The starting design was a nanobody set against a DUF4188 domain-containing protein from Candidatus Bathyarchaeota archaeon. All structures and outcomes here were computed rather than measured, and real binding may differ.

Target sequence: MKVVFDGYWIWLLSEEKPSYRITGKYLFFSEDMDRLIRIATNEIENHGFHRAKVNLHLLEGQTEHVLCLYYMDDSRKHELAERNRQEYGVKYRYWKSDEATLKGQYSKEFLNKLTEFERKHFTSRKNHHVRPKSRRIER

Starting nanobody: QVQLQESGGGLVQPGGSLRLSCAASGSIFSIESAGWYRQAPGKQRELVAAIFVVGIIVYADSVKGRFTISRDNAKNTVYLQMNSLKPEDTAVYYCTARLSGGVPTYWGQGTQVTVSS

Computed backbone of the complex, before any changes:
């Protein structure tokens, strides 16, 4: 597992690039950042996930850190809900499509910090015809 | 009552080295994660290095390759080895730690590092 820090997010990446296209994420929340790092590590190492991020610092007004656990679709929502209930016990939100992932929108500065291997985790193919799932992004 | 005590700061010439230590006392719980932050006069406090559960380590870009964070679980102590020091590394350095048993995050009182010829 490889780790990349971009000044705000700690990115956790599997050694092997995913064979599928990432389009969104599952969300976990906790005041205890180390719990979220353990969750991300376990899901990547043991449960077929490849990309996660956890915020290092809380912004003003926030009391919880967030784990974004990336995947191709919402098909694992019940599996994750059950594992959370049995093992993790943190606040969990099923699924959120990620427009930045779908559009391949990462800053040039962030990409320049990566090795060639790591960069392949974040780049999308140009002209790739993919539509987001029907799930709306809510604020 | 948990206390974090930093040591190892001081005055050093450019290109020199220092090793900071941060010992946790007053608790039966071990360090789960720890970090070093620094604040120079007139600047915001910034992350220098952090070590998390499962051995995950992060560094600020400005110190990567020069600084090394490590820990000794038997001594409940975290270290920051600072090599190839530059005048811009001059700051007060703060240790932080989370212990087994959950929140909160503890902060040390800070130790001054001055890099000057």

Numbering runs sequentially along each chain, with no antibody scheme. The binder's CDR2 loop lay across a largely hydrophobic patch, with Phe52 against target Ile10, Met33, Ile37 and Leu56, and Val58 against target Phe5 and Ile10. Binder Val53 and Val54 rested on the target helix carrying Asp34, Ile37, Arg38 and Thr41, while Glu32 and Ser33 of CDR1 sat near its beginning. The framework also took part: Tyr37 hydrogen-bonded to target His57, Leu47 touched target Phe5 and Leu56, and Asp61 formed a salt bridge with target Lys113.

The first candidate combined Val53Ala and Val58Met, and it scored below the starting design. Ala53 made a backbone hydrogen bond to target Asp34 but no longer reached Ile37, while Met58 added contact with target Leu56. The lost packing on the helix may have outweighed the gains, though the two mutations were not separated. The start remained the working design.

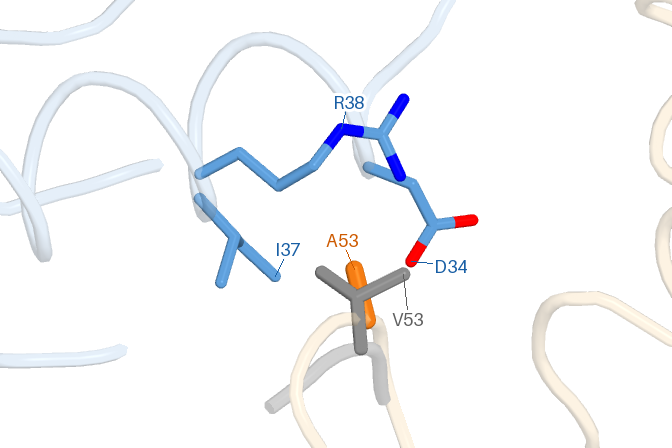
Val53Ala beside target Asp34, Ile37 and Arg38, with the old side chain in gray, the new one in orange and target residues in blue. Each close-up shows one of several predicted models, with close polar atoms joined by dashes; the text goes by what most predictions agree on, which may be fewer bonds.

Glu32Lys with Val58Ile was favored by the calculation. Binder Glu32 had formed a salt bridge with target Arg38, but its negative charge lay close to target Asp32 and Asp34. Lysine instead paired with Asp32 and leaned on Asp34. Ile58, one carbon larger than valine, kept target Phe5 and Ile10 and also reached Leu56. Better charge matching, fuller packing or both could account for the gain, and this candidate became the working design.

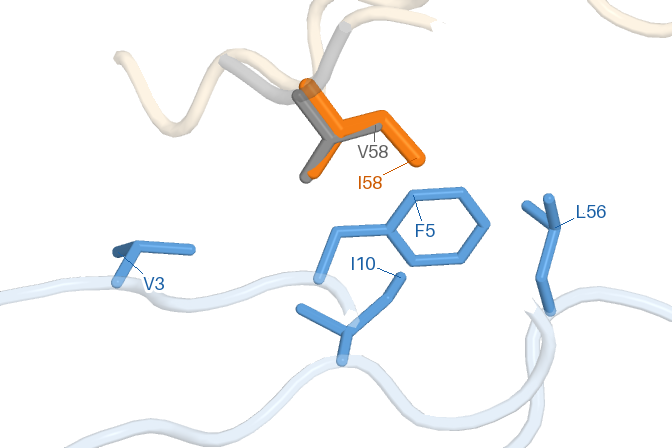
Val58Ile with target Val3, Phe5, Ile10 and Leu56.

Ile58Asp together with Val103Asn scored far below the working design. The nanobody could not be placed reliably, so there were no new contacts to read. Binder Val103 had touched target Glu31 and Asp32, and Ile58 had sat among hydrophobic side chains. Burying a carboxylate there would cost it its water without supplying a partner, a plausible but unisolated cause.

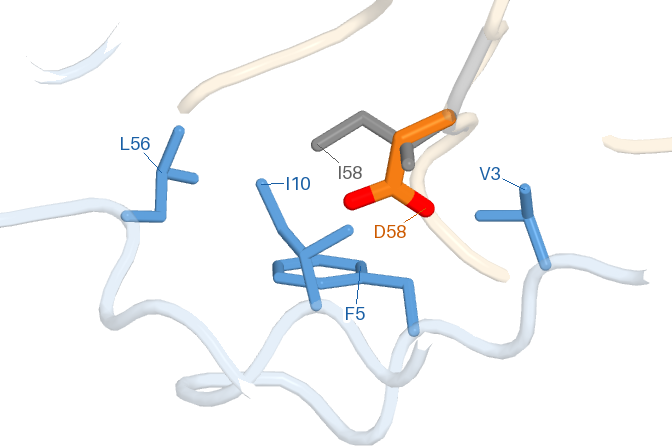
Ile58Asp laid onto the earlier design's pose, with target Val3, Phe5, Ile10 and Leu56.

A candidate carrying Phe52Leu, Val53Asn, Ile58Phe and Arg98Trp was strongly disfavored. Leu52 only grazed the patch that phenylalanine had covered, Asn53 hydrogen-bonded to target Asp34 but left Ile37 and Arg38, and Phe58 traded target Leu56 for Val3. Trp98 reached target Leu56 and His65 but gave up arginine's salt bridge to Asp34. The whole binder shifted and lost packing elsewhere, so no single mutation could be blamed.

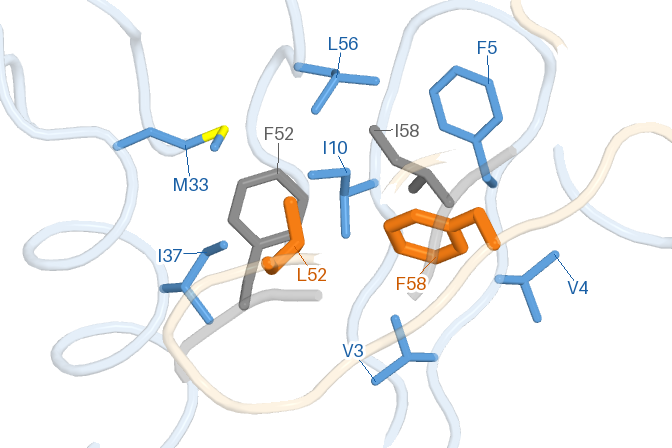
Ile58Phe and Phe52Leu among target Val3, Phe5, Ile10, Met33, Ile37 and Leu56.

Val54Leu, made alone, was predicted to strengthen binding. Valine had touched only target Thr41, whereas the longer leucine also lay against Arg38. The carbon stem of an arginine offers a nonpolar surface, and leucine probably took advantage of it. The mutation was carried forward.

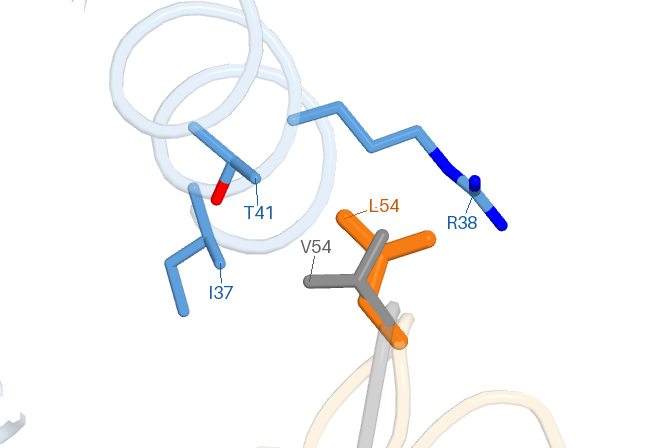
Val54Leu beside target Ile37, Arg38 and Thr41.

The combination of Ile56Val, Arg98Lys, Leu99Phe and Pro104Thr was superior by the score. Binder Val56 kept target Val3 and added Ile37. Lys98, however, only brushed target Met33 and Asp34, where arginine had packed and formed a salt bridge, and positions 99 and 104 had no persistent target contact before or after. These mixed changes did not clearly explain the gain. All four mutations entered the working design.

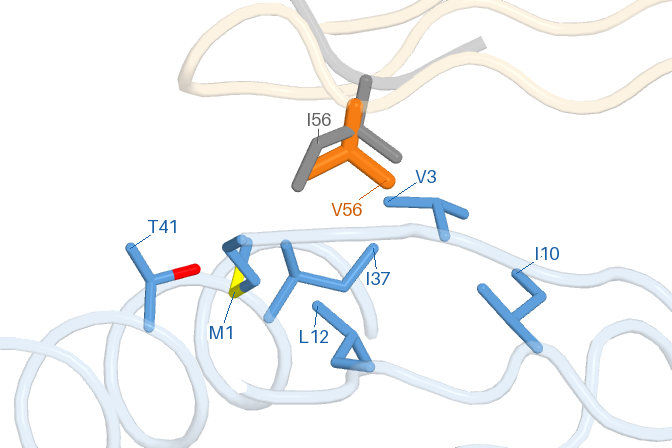
Ile56Val with target Met1, Val3, Ile10, Leu12, Ile37 and Thr41.

Lys32Arg with Phe52Trp was computed to be highly unfavorable. Arg32 formed salt bridges with both target Asp32 and Asp34, and Trp52 touched the same residues as phenylalanine, so the contacts did not explain the drop. The larger indole may have fitted poorly, but it was not tested alone. The working design kept Lys32 and Phe52.

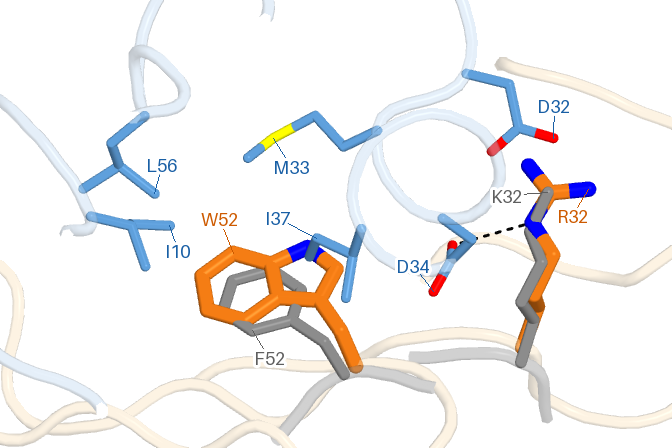
Phe52Trp and Lys32Arg with target Ile10, Asp32, Met33, Asp34, Ile37 and Leu56.

Val53Trp was predicted to weaken binding greatly. In the working design, valine made a backbone hydrogen bond to target Asp34 and nestled among Asp34, Ile37 and Arg38. Tryptophan retained only the Asp34 interactions. These target residues lie on neighboring helical turns, and the notch between them was probably too small for an indole.

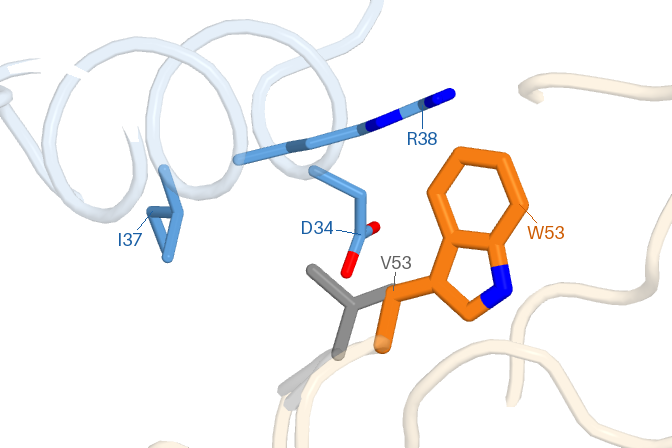
Val53Trp beside target Asp34, Ile37 and Arg38.

The pair Phe52Tyr and Val53Tyr was far inferior by the score. Tyr52 lost target Leu56, and Tyr53 lost target Ile37. Binder Tyr37 also lost its hydrogen bond to target His57, and binder Leu54 its contact with Arg38. This suggested that the added bulk or polarity disturbed the fit beyond the mutated sites.

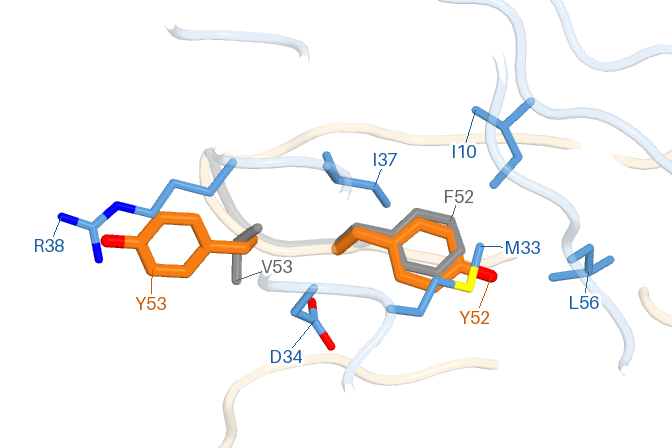
Phe52Tyr and Val53Tyr with target Ile10, Met33, Asp34, Ile37, Arg38 and Leu56.

Tyr59Phe scored about level with the working design. Either ring made only glancing contact with target Phe5, so the hydroxyl appeared to contribute little at the interface. Tyr59 was retained.

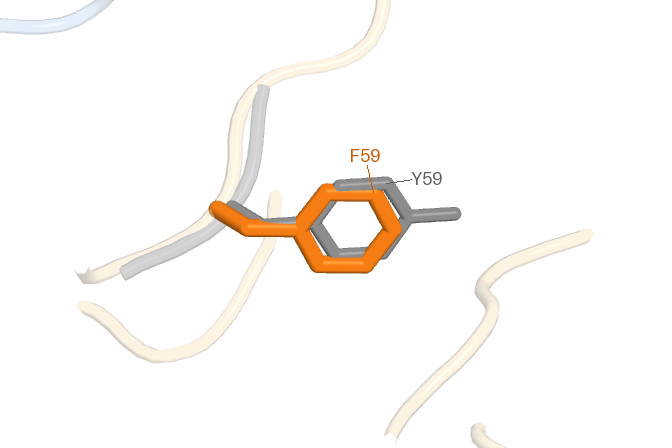
Tyr59Phe, with no target residue near enough to be drawn.

The calculation strongly disfavored the set Ser33Leu, Phe52Met, Ile58Gly and Tyr59Asp. No dependable arrangement of the complex emerged. The mutations removed the hydroxyl of a serine that had hydrogen-bonded to target Asp34, the central aromatic ring, and the side chain covering target Phe5, Ile10 and Leu56. Any of these losses, or the new charge, could have contributed.

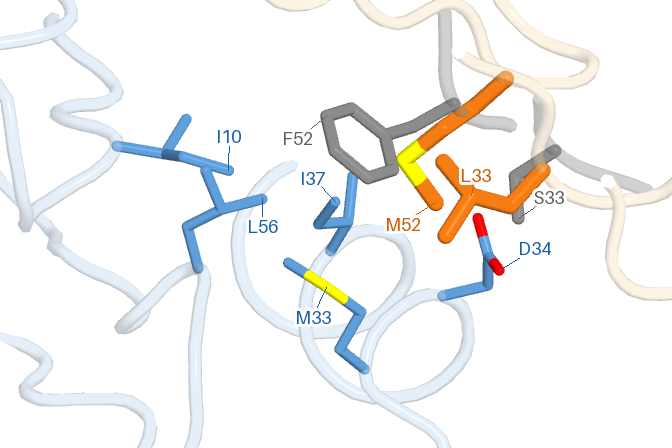
Phe52Met and Ser33Leu laid onto the earlier design's pose, with target Ile10, Met33, Asp34, Ile37 and Leu56.

With Val53Phe alone, the candidate scored far below the working design. Phenylalanine kept the backbone hydrogen bond and the contacts with target Asp34 and Arg38, but missed Ile37. Alanine, asparagine, tryptophan and tyrosine had all missed it too, which suggested that reaching Ile37 depended on valine's compact, branched shape.

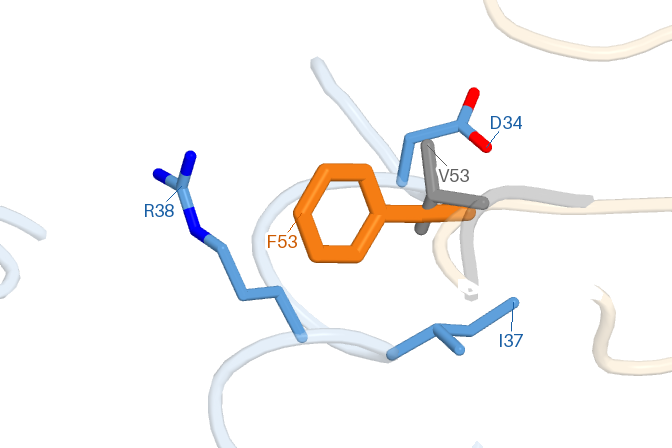
Val53Phe beside target Asp34, Ile37 and Arg38.

Ile58Leu was computed to be unfavorable. Leucine still met target Phe5 and Ile10 but lost Leu56. Because the two side chains are isomers of similar hydrophobicity, the difference probably came from shape: moving the branch point changes which neighbors a side chain can touch.

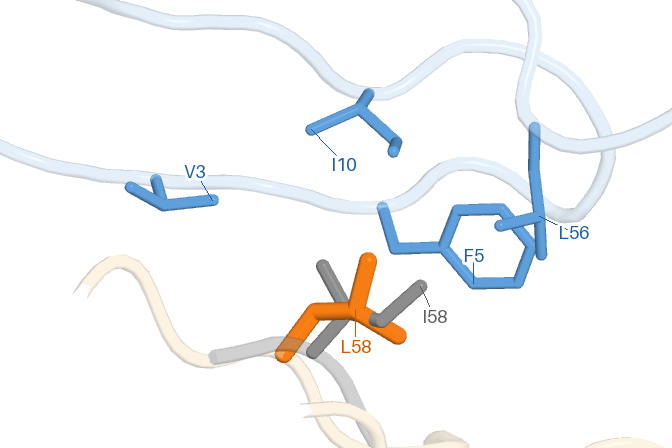
Ile58Leu with target Val3, Phe5, Ile10 and Leu56.

For Ile58Thr, the prediction was much weaker binding. Threonine hydrogen-bonded to the backbone of target Phe5 and still lay against that residue, but it lost Ile10 and Leu56. Binder Phe52 also came away from target Ile37. The new polar bond apparently could not repay the lost hydrophobic packing.

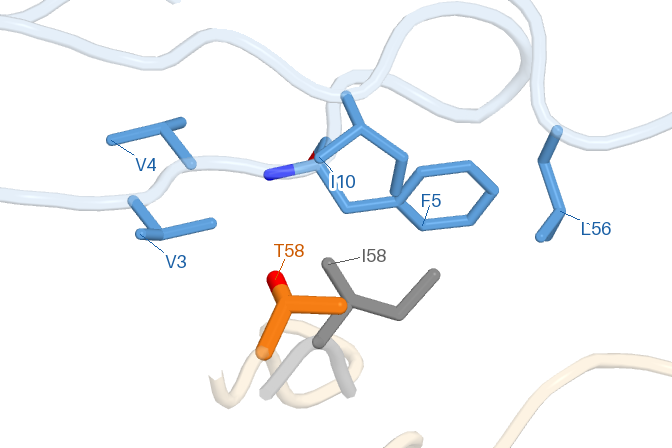
Ile58Thr with target Val3, Val4, Phe5, Ile10 and Leu56.

Together, Ser33Arg, Val53Asn, Ile57Val and Ile58Val were far inferior by the score. Arg33 formed a salt bridge with target Asp34, and binder Lys98 gained bridges to target Asp32 and Asp34. Against this, Asn53 only skimmed target Arg38, Val58 lost target Leu56, binder Asp61 lost its bridge to Lys113, and binder Val103 left target Asp32. Position 57 hardly touched the target in either form. The added charge pairs seemed unable to offset these losses.

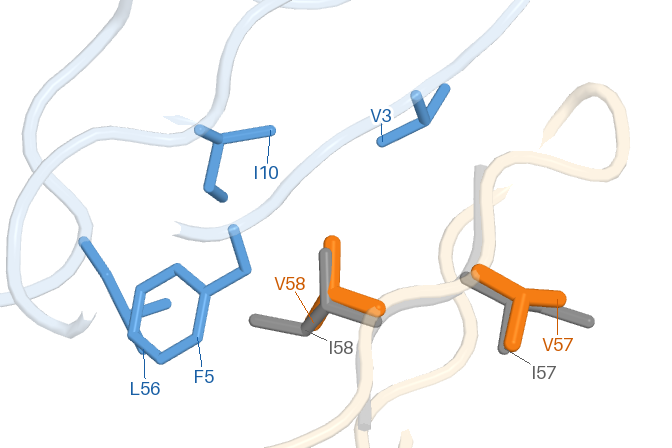
Ile58Val and Ile57Val with target Val3, Phe5, Ile10 and Leu56.

The best design overall was therefore the working design carrying Glu32Lys, Val54Leu, Ile56Val, Val58Ile, Arg98Lys, Leu99Phe and Pro104Thr. It scored far above the start, and its interface was predicted with confidence.

Final nanobody: QVQLQESGGGLVQPGGSLRLSCAASGSIFSIKSAGWYRQAPGKQRELVAAIFVLGVIIYADSVKGRFTISRDNAKNTVYLQMNSLKPEDTAVYYCTAKFSGGVTTYWGQGTQVTVSS

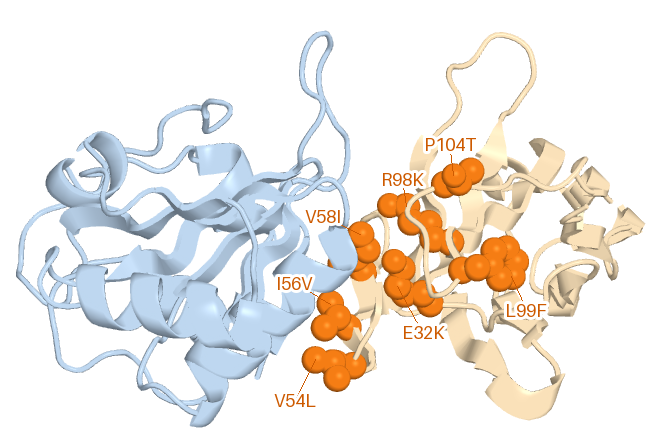
The whole final complex, with the target in pale blue, the binder in pale orange and the side chains that differ from the start as orange spheres.

Against this target, the predictions favored a closely fitted hydrophobic CDR2. The clearest evidence supported a small branched valine at binder position 53 against target Ile37, isoleucine at 58 spanning target Phe5, Ile10 and Leu56, and leucine at 54 along target Arg38 and Thr41. Phenylalanine at 52 in the middle of the patch, valine at 56, and lysine at 32 facing the target's aspartates also belonged to the favored design, although these positions were changed only alongside others. Around them, binder Ser33, Tyr37 and Asp61 kept polar links to target Asp34, His57 and Lys113, and binder Leu47 kept its nonpolar packing. The predictions argued against aromatic bulk at 53, polar or differently branched residues at 58, and combinations that replaced Phe52 or gave up hydrophobic packing for extra hydrogen bonds or salt bridges.